# Substitutions in a minibinder against Francisella PhaC

The target was PhaC PHA synthase from an unclassified Francisella.

Target sequence: MYADDNLTPANDSVPLQLSVFKNFPRNPDVTGLRLNLFYGKSADVTGLNFSILGLSDVDNFTGLEYDMFFGANRVREQFKGVSFSILNWHQGDDVGANFGGVNIVNNIFGANFGLVNLTTDTTGLNWSAVNISTKNSSADIGLVNIAGSTTLFQFGFINVTGHIGGLQIGLLNFAKNGFLPVFPIINF

Starting binder sequence: DKLAEEFIDDLLDFADKISDYVEAEGDLEDAGGKDPDKKKKVKKRSDDVFDASDNVQKSLERLNKNN

The two are predicted to dock like this:
Amino acid sequence: MYADDNLTPANDSVPLQLSVFKNFPRNPDVTGLRLNLFYGKSADVTGLNFSILGLSDVDNFTGLEYDMFFGANRVREQFKGVSFSILNWHQGDDVGANFGGVNIVNNIFGANFGLVNLTTDTTGLNWSAVNISTKNSSADIGLVNIAGSTTLFQFGFINVTGHIGGLQIGLLNFAKNGFLPVFPIINF
Amino acid sequence: DKLAEEFIDDLLDFADKISDYVEAEGDLEDAGGKDPDKKKKVKKRSDDVFDASDNVQKSLERLNKNN
């Protein structure tokens, strides 16, 4: 009997995976190139991933994510690398950079660039029209910058934080611990 | 869904509170910047902005946790 089960081992990665609505091959891990048209779910992907019209759903990703048209990506655990997409939806820990329309990111060491950045903790840079961190951020550059707990720097028109560790520059700056709780132009 | 609607509603409320603050600050400045009643109103509106900001963050946390 040819060991057909050995041709698609559960833990071996494949160099190429394509998905329209299901993976081909069905292996959970990819080391190389992955193409996702409408939907595909994989476990560990290292290399290049492309989502073209739908959602790429991966547990752990390392490498370059480049999404086209209305393609989006979801990374449930760890993201390491660079992602370009209209929606980067990273639910765990990120190291690297996200370029998007909307970046929904949990914890990141690195940078988010886009129109809207929604994060929990950012160590590094958020640069978009709207930056909202539910806990801490480091540097927020945008029109509206909101940090729930602590930020070092906010540069924008409207800046709100629970605690400013460095500097707020903007037309309206709100910080509970600032020089004054509300102080126009600059607060520290 | 309902969580996304809640987050959007909280963002709109935040925008309203910013607008209310700007109006109160303008009213104080039009009165010469020393009116104690208008100073109190500006303080109240700034507190409203902090409260609206907290609500945005809470609704975002709920949205992220449940998706």

All structures and binding effects were computed, not measured, and may be mistaken.

## Round 1: S46A and N64M

S46A with N64M was strongly favored by the calculation and became the parent sequence. In the binder's second helix, Asn64 had only grazed target Ile104, whereas Met64 rested against Ile104 and Thr119. Binder position 46 remained marginal to the interface. Methionine's longer, nonpolar side chain plausibly covered the target better, although neither substitution was tested alone.

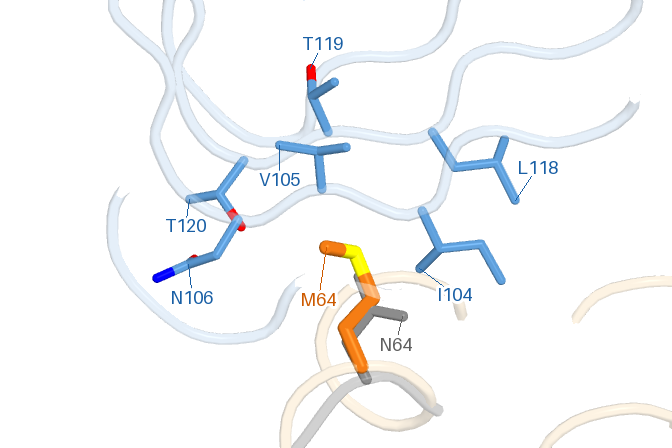
N64M, with the old side chain in gray, the new in orange, and target residues including Ile104 and Thr119 in blue. Dashes in these pictures mark polar contacts in a single prediction; some don't hold up in repeat predictions, and the text doesn't count them.

## Round 2: E61L and N67S

E61L with N67S left predicted binding essentially unchanged and was not retained. Leu61 sat more closely against target Thr134 than glutamate had. At the binder's tail, however, Ser67 lacked asparagine's close contact with target Trp89 and its backbone hydrogen bonds to Arg74 and Gln91. Binder Gln57 also lost its hydrogen bond to the backbone of target Gly148. Gains and losses may have cancelled.

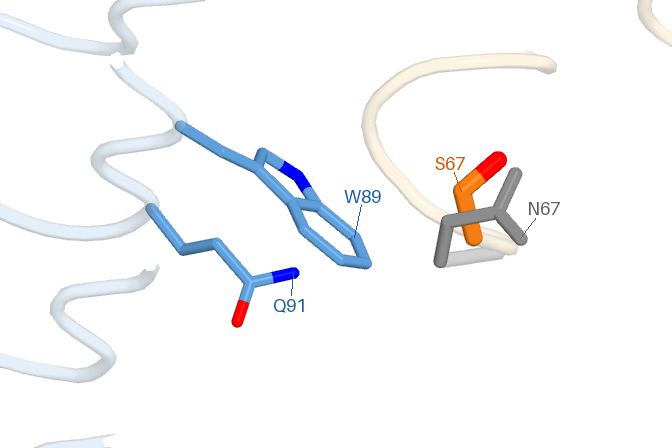
N67S beside target Trp89 and Gln91.

## Round 3: F14P, V56T and Q57D

F14P, V56T and Q57D gave a far poorer predicted binder, which could not be placed reliably. In the parent sequence, Phe14 had covered target Ile146 and Val160, Val56 had met target Ile132, and Gln57 had reached target Ile146 and Gly148. Proline may have disrupted the first helix, while the other substitutions added polarity beside hydrophobic residues.

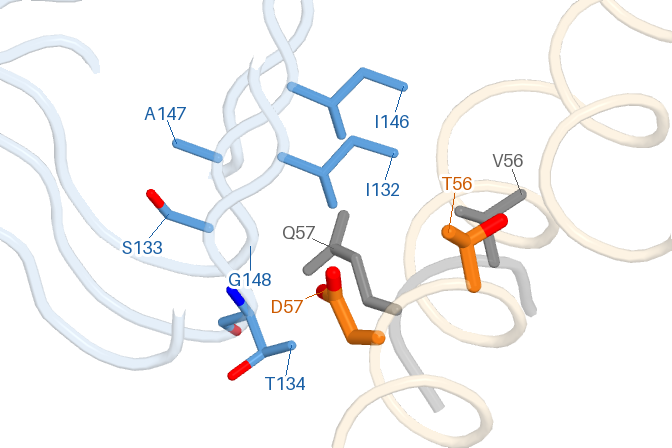
Q57D and V56T near target Ile132, Ile146 and Gly148.

## Round 4: I18Y and L60T

With I18Y and L60T, the modelled interaction became weaker. Tyr18 kept isoleucine's contacts with target Ile158 and Phe174 and added Leu172. Thr60 still met target Leu118, Ile132 and Thr134, but probably suited this largely nonpolar patch less well than leucine. Although binder Met64 gained contact with target Leu118, hydrogen bonds to target Gly148 and Gln91 disappeared.

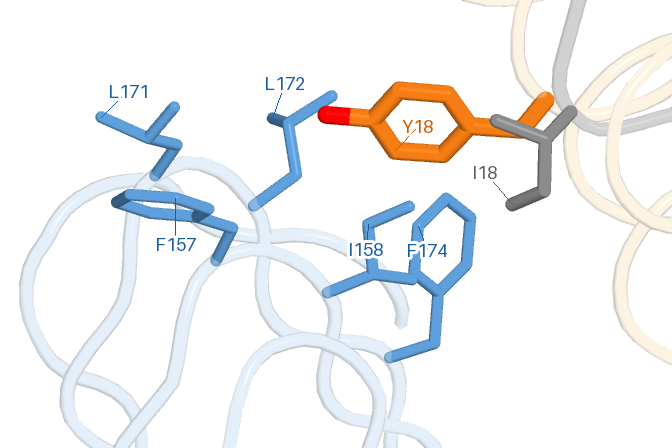
I18Y near target Ile158, Leu172 and Phe174.

## Round 5: Q57K and M64P

The calculation strongly disfavored Q57K with M64P. Lys57 stayed against target Gly148 without the hydrogen bond and exchanged target Ile146 for Thr134. Pro64 gave up methionine's contacts with target Ile104 and Thr119, merely brushing Trp89 and Gln91. Lacking a backbone amide hydrogen, proline may also have frayed the helix end.

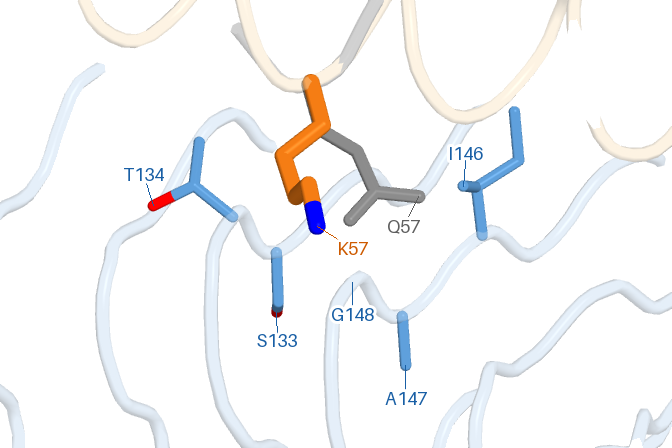
Q57K beside target Thr134, Ile146 and Gly148.

## Round 6: Y21I and E61Q

The Y21I and E61Q variant was predicted to bind more weakly. In the binder's first helix, Tyr21 had spanned target Leu172, Phe174 and Pro181, whereas isoleucine reached Phe174 and Val182. Binder position 61 remained peripheral, making loss of the broad aromatic ring the likelier cause.

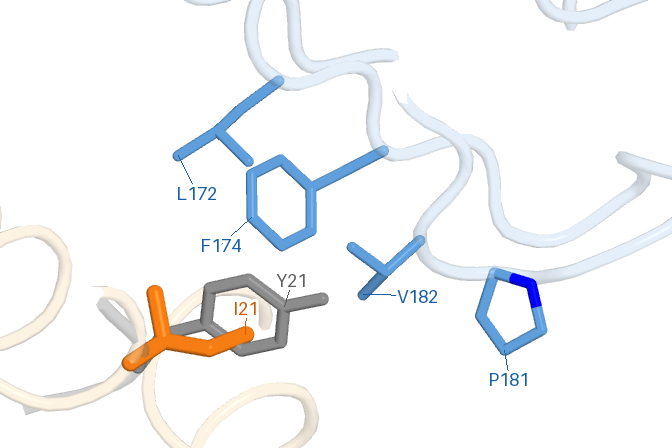
Y21I among target Leu172, Phe174, Pro181 and Val182.

## Round 7: F7D and M64Y

F7D with M64Y was heavily disfavored by the calculation, and no dependable complex emerged. Binder Phe7 had lain against target Leu118 and Ile132, where burying a charged aspartate would probably be costly. Tyrosine may also have fitted poorly where flexible methionine had met target Ile104.

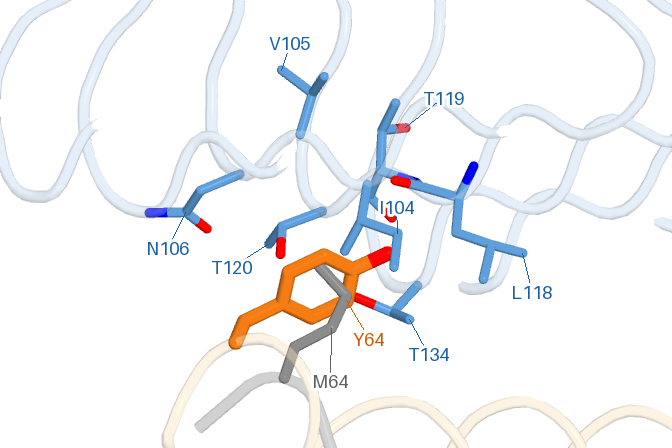
M64Y near target Ile104, Leu118 and Thr119.

## Round 8: F7E and F14Y

F7E and F14Y made the modelled interaction much weaker and left the binder's placement uncertain. A charge again replaced the ring facing target Leu118 and Ile132, while the ring facing target Ile146 and Val160 acquired a hydroxyl. Either could have left a polar group without a partner.

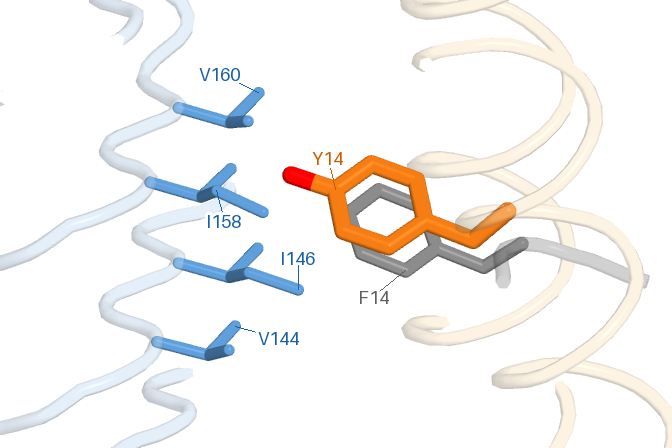
F14Y near target Val144, Ile146, Ile158 and Val160.

## Round 9: F50W, Q57E and E61S

A far poorer predicted binder resulted from F50W, Q57E and E61S. Compared with phenylalanine, the bulkier Trp50 left target Val160 for Thr161 and Gly162, and the salt bridge between binder Asp54 and target Lys176 broke, suggesting crowding. Glu57 lost contact with target Ile146 and the hydrogen bond to Gly148. Ser61 settled against target Thr134, evidently without compensating.

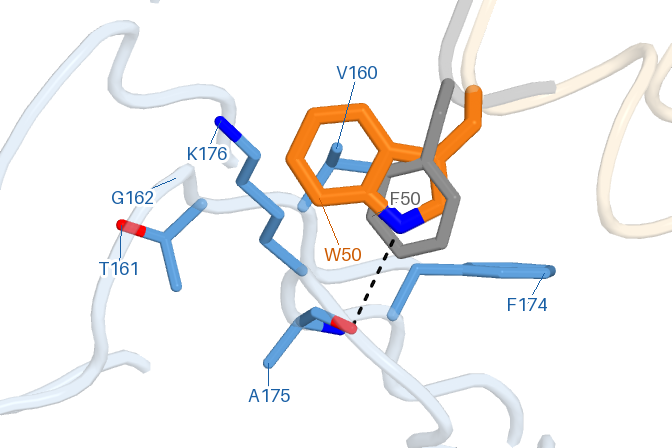
F50W beside target Val160, Phe174 and Lys176.

## Round 10: F14M, I18L and L60N

The F14M, I18L and L60N variant was predicted to bind far more weakly, with no trustworthy bound arrangement. The first two substitutions reshaped the surface that had met target Ile146, Ile158, Val160 and Phe174. The third put an amide where leucine had covered target Leu118 and Ile132. Both shape and polarity may have mattered.

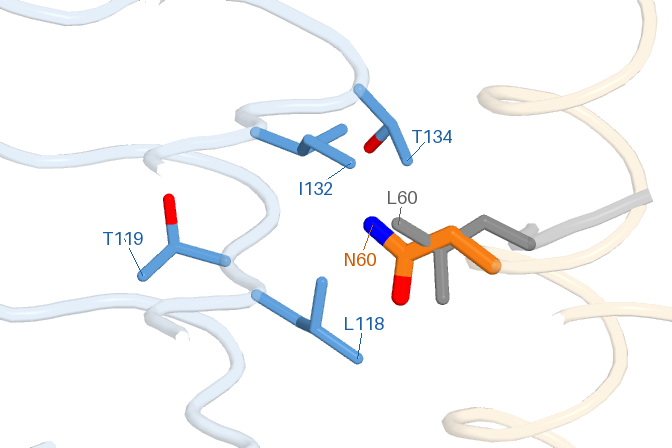
L60N near target Leu118, Ile132 and Thr134.

## Round 11: V49T and M64L

The modelled interaction weakened sharply with V49T and M64L. Thr49 kept valine's contact with target Phe174 but brought a hydroxyl near that ring. Leu64 only skimmed target Ile104 and Thr119, perhaps lacking methionine's reach, and binder Asn67 lost its backbone hydrogen bond to target Gln91. The two effects could not be separated.

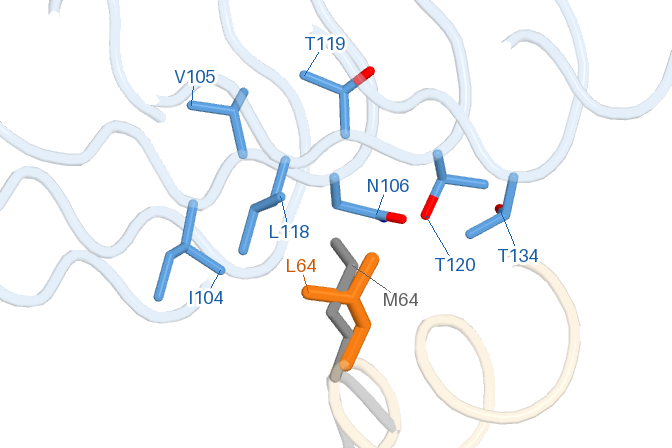
M64L near target Ile104, Thr119 and Thr120.

## Round 12: L11M and Q57R

L11M with Q57R made no appreciable difference to predicted binding, so the parent sequence stood. Met11 engaged target Ile132, which leucine had scarcely reached. Arg57 lay against target Thr134 and Gly148, without glutamine's hydrogen bond or its contact with target Ile146, suggesting that those interactions were replaceable.

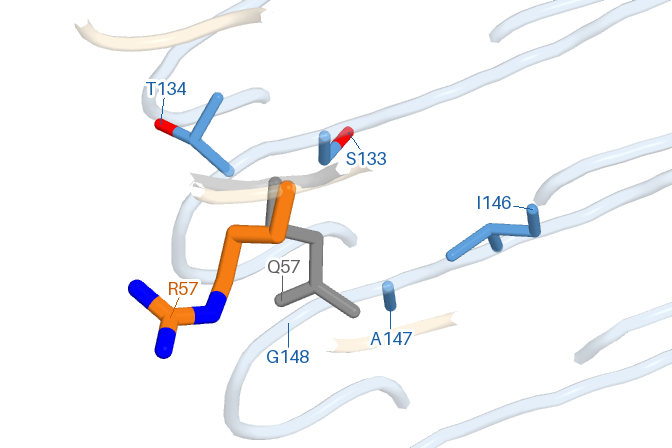
Q57R beside target Thr134, Ile146 and Gly148.

## Round 13: S19A and Q57K

S19A with Q57K was neither favored nor disfavored by the calculation and was not kept. Binder position 19 made no lasting target contact, and Lys57 again met target Thr134 and Gly148. This apparent tolerance of lysine pointed to M64P as the main liability in round 5.

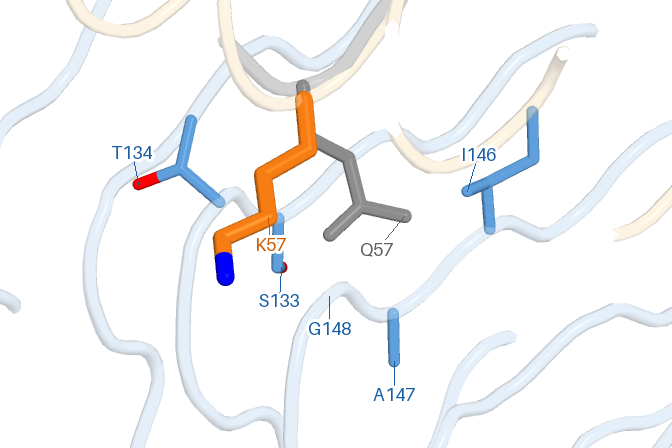
Q57K near target Ser133, Thr134 and Gly148.

## Round 14: F14N, F50L and N67S

F14N, F50L and N67S produced a much poorer predicted binder whose position could not be established. Two binder rings that had together covered target Ile146, Val160 and Phe174 were removed. Their loss probably mattered more than N67S, which had been part of a neutral pair in round 2.

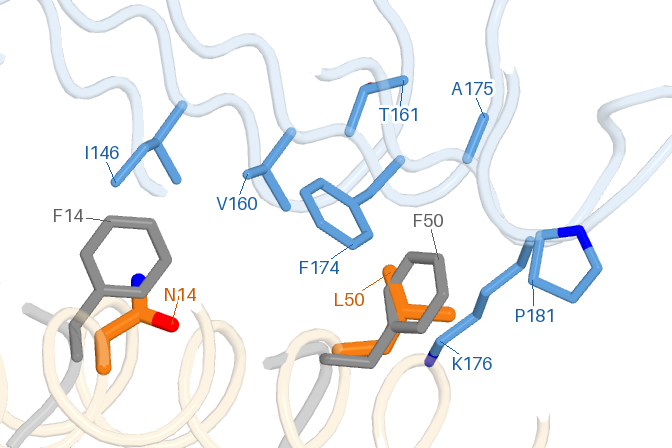
F50L and F14N near target Ile146, Val160 and Phe174.

## Round 15: V56I and L63F

The V56I and L63F variant was predicted to bind more tightly and became the parent sequence. Ile56 kept valine's contact with target Ile132, and Phe63 lightly touched target Ile104, whereas leucine had made no persistent contact. The added nonpolar bulk may have improved the fit, even though binder Gln57 lost target Ile146 and its hydrogen bond to Gly148.

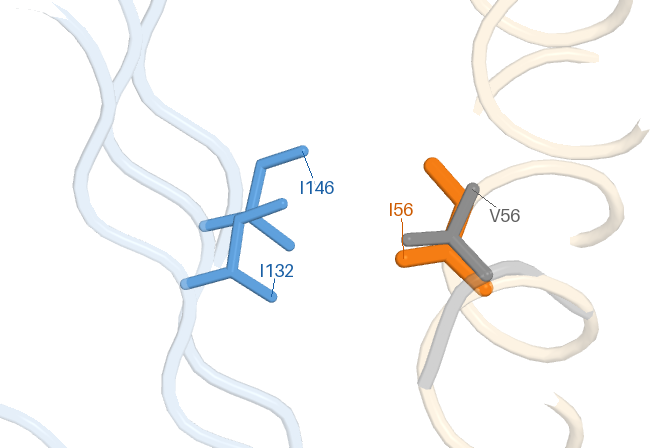
V56I beside target Ile132 and Ile146.

## Round 16: K2P, E29K and Q57K

With K2P, E29K and Q57K, the modelled interaction grew stronger, and all three were retained. Binder positions 2 and 29 made no lasting target contact before or after. Lys57 kept target Gly148 and added Thr134, which binder Glu61 now also engaged. Lysine may have helped here because glutamine's hydrogen bond was already gone, but the contacts could not explain any contribution from the other substitutions.

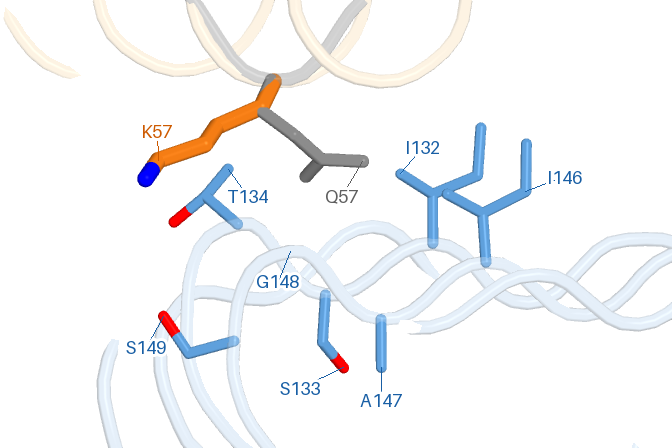
Q57K near target Thr134, Gly148 and Ser149.

## The design with K2P, E29K, S46A, V56I, Q57K, L63F and N64M

The best design combined rounds 1, 15 and 16. It was a far better predicted binder than the starting sequence, with a confidently modelled interface.

Final binder sequence: DPLAEEFIDDLLDFADKISDYVEAEGDLKDAGGKDPDKKKKVKKRADDVFDASDNIKKSLERFMKNN

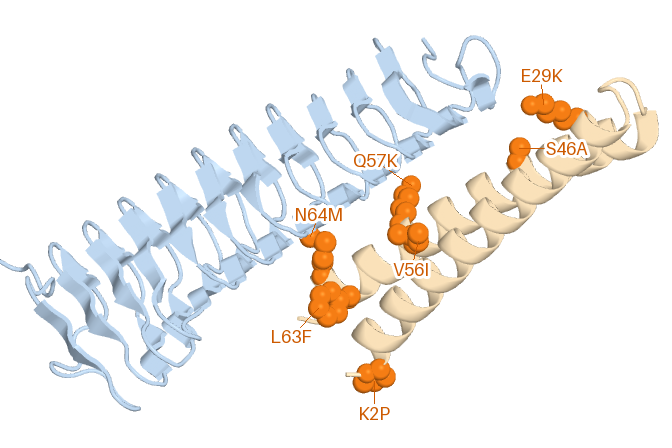
The final complex, with the target in pale blue, the binder in pale orange, and side chains differing from the start as orange spheres.

## What the predictions favored

The predictions favored nonpolar helix faces laid across the target's hydrophobic strands. In the binder's first helix, aromatic Phe7 covered target Leu118 and Ile132, while binder Phe14, Ile18 and Tyr21 spanned target Ile146, Ile158, Val160, Leu172 and Phe174. In the second, Val49 and Phe50 met target Phe174, beside the salt bridge from binder Asp54 to target Lys176. Aliphatic binder residues Ile56 and Leu60 covered target Ile132, and the binder's flexible Met64 reached target Ile104 and Thr119. Binder position 57 accommodated glutamine, lysine or arginine.

Changes to avoid, mostly inferred from combined substitutions, were acidic residues at binder positions 7 and 57, added polarity at 14, 49, 56 and 60, and proline at 14 or 64. Hydrophobicity alone did not appear sufficient: every variant replacing binder Phe14, Ile18, Tyr21, Phe50 or Met64 was predicted to bind more weakly.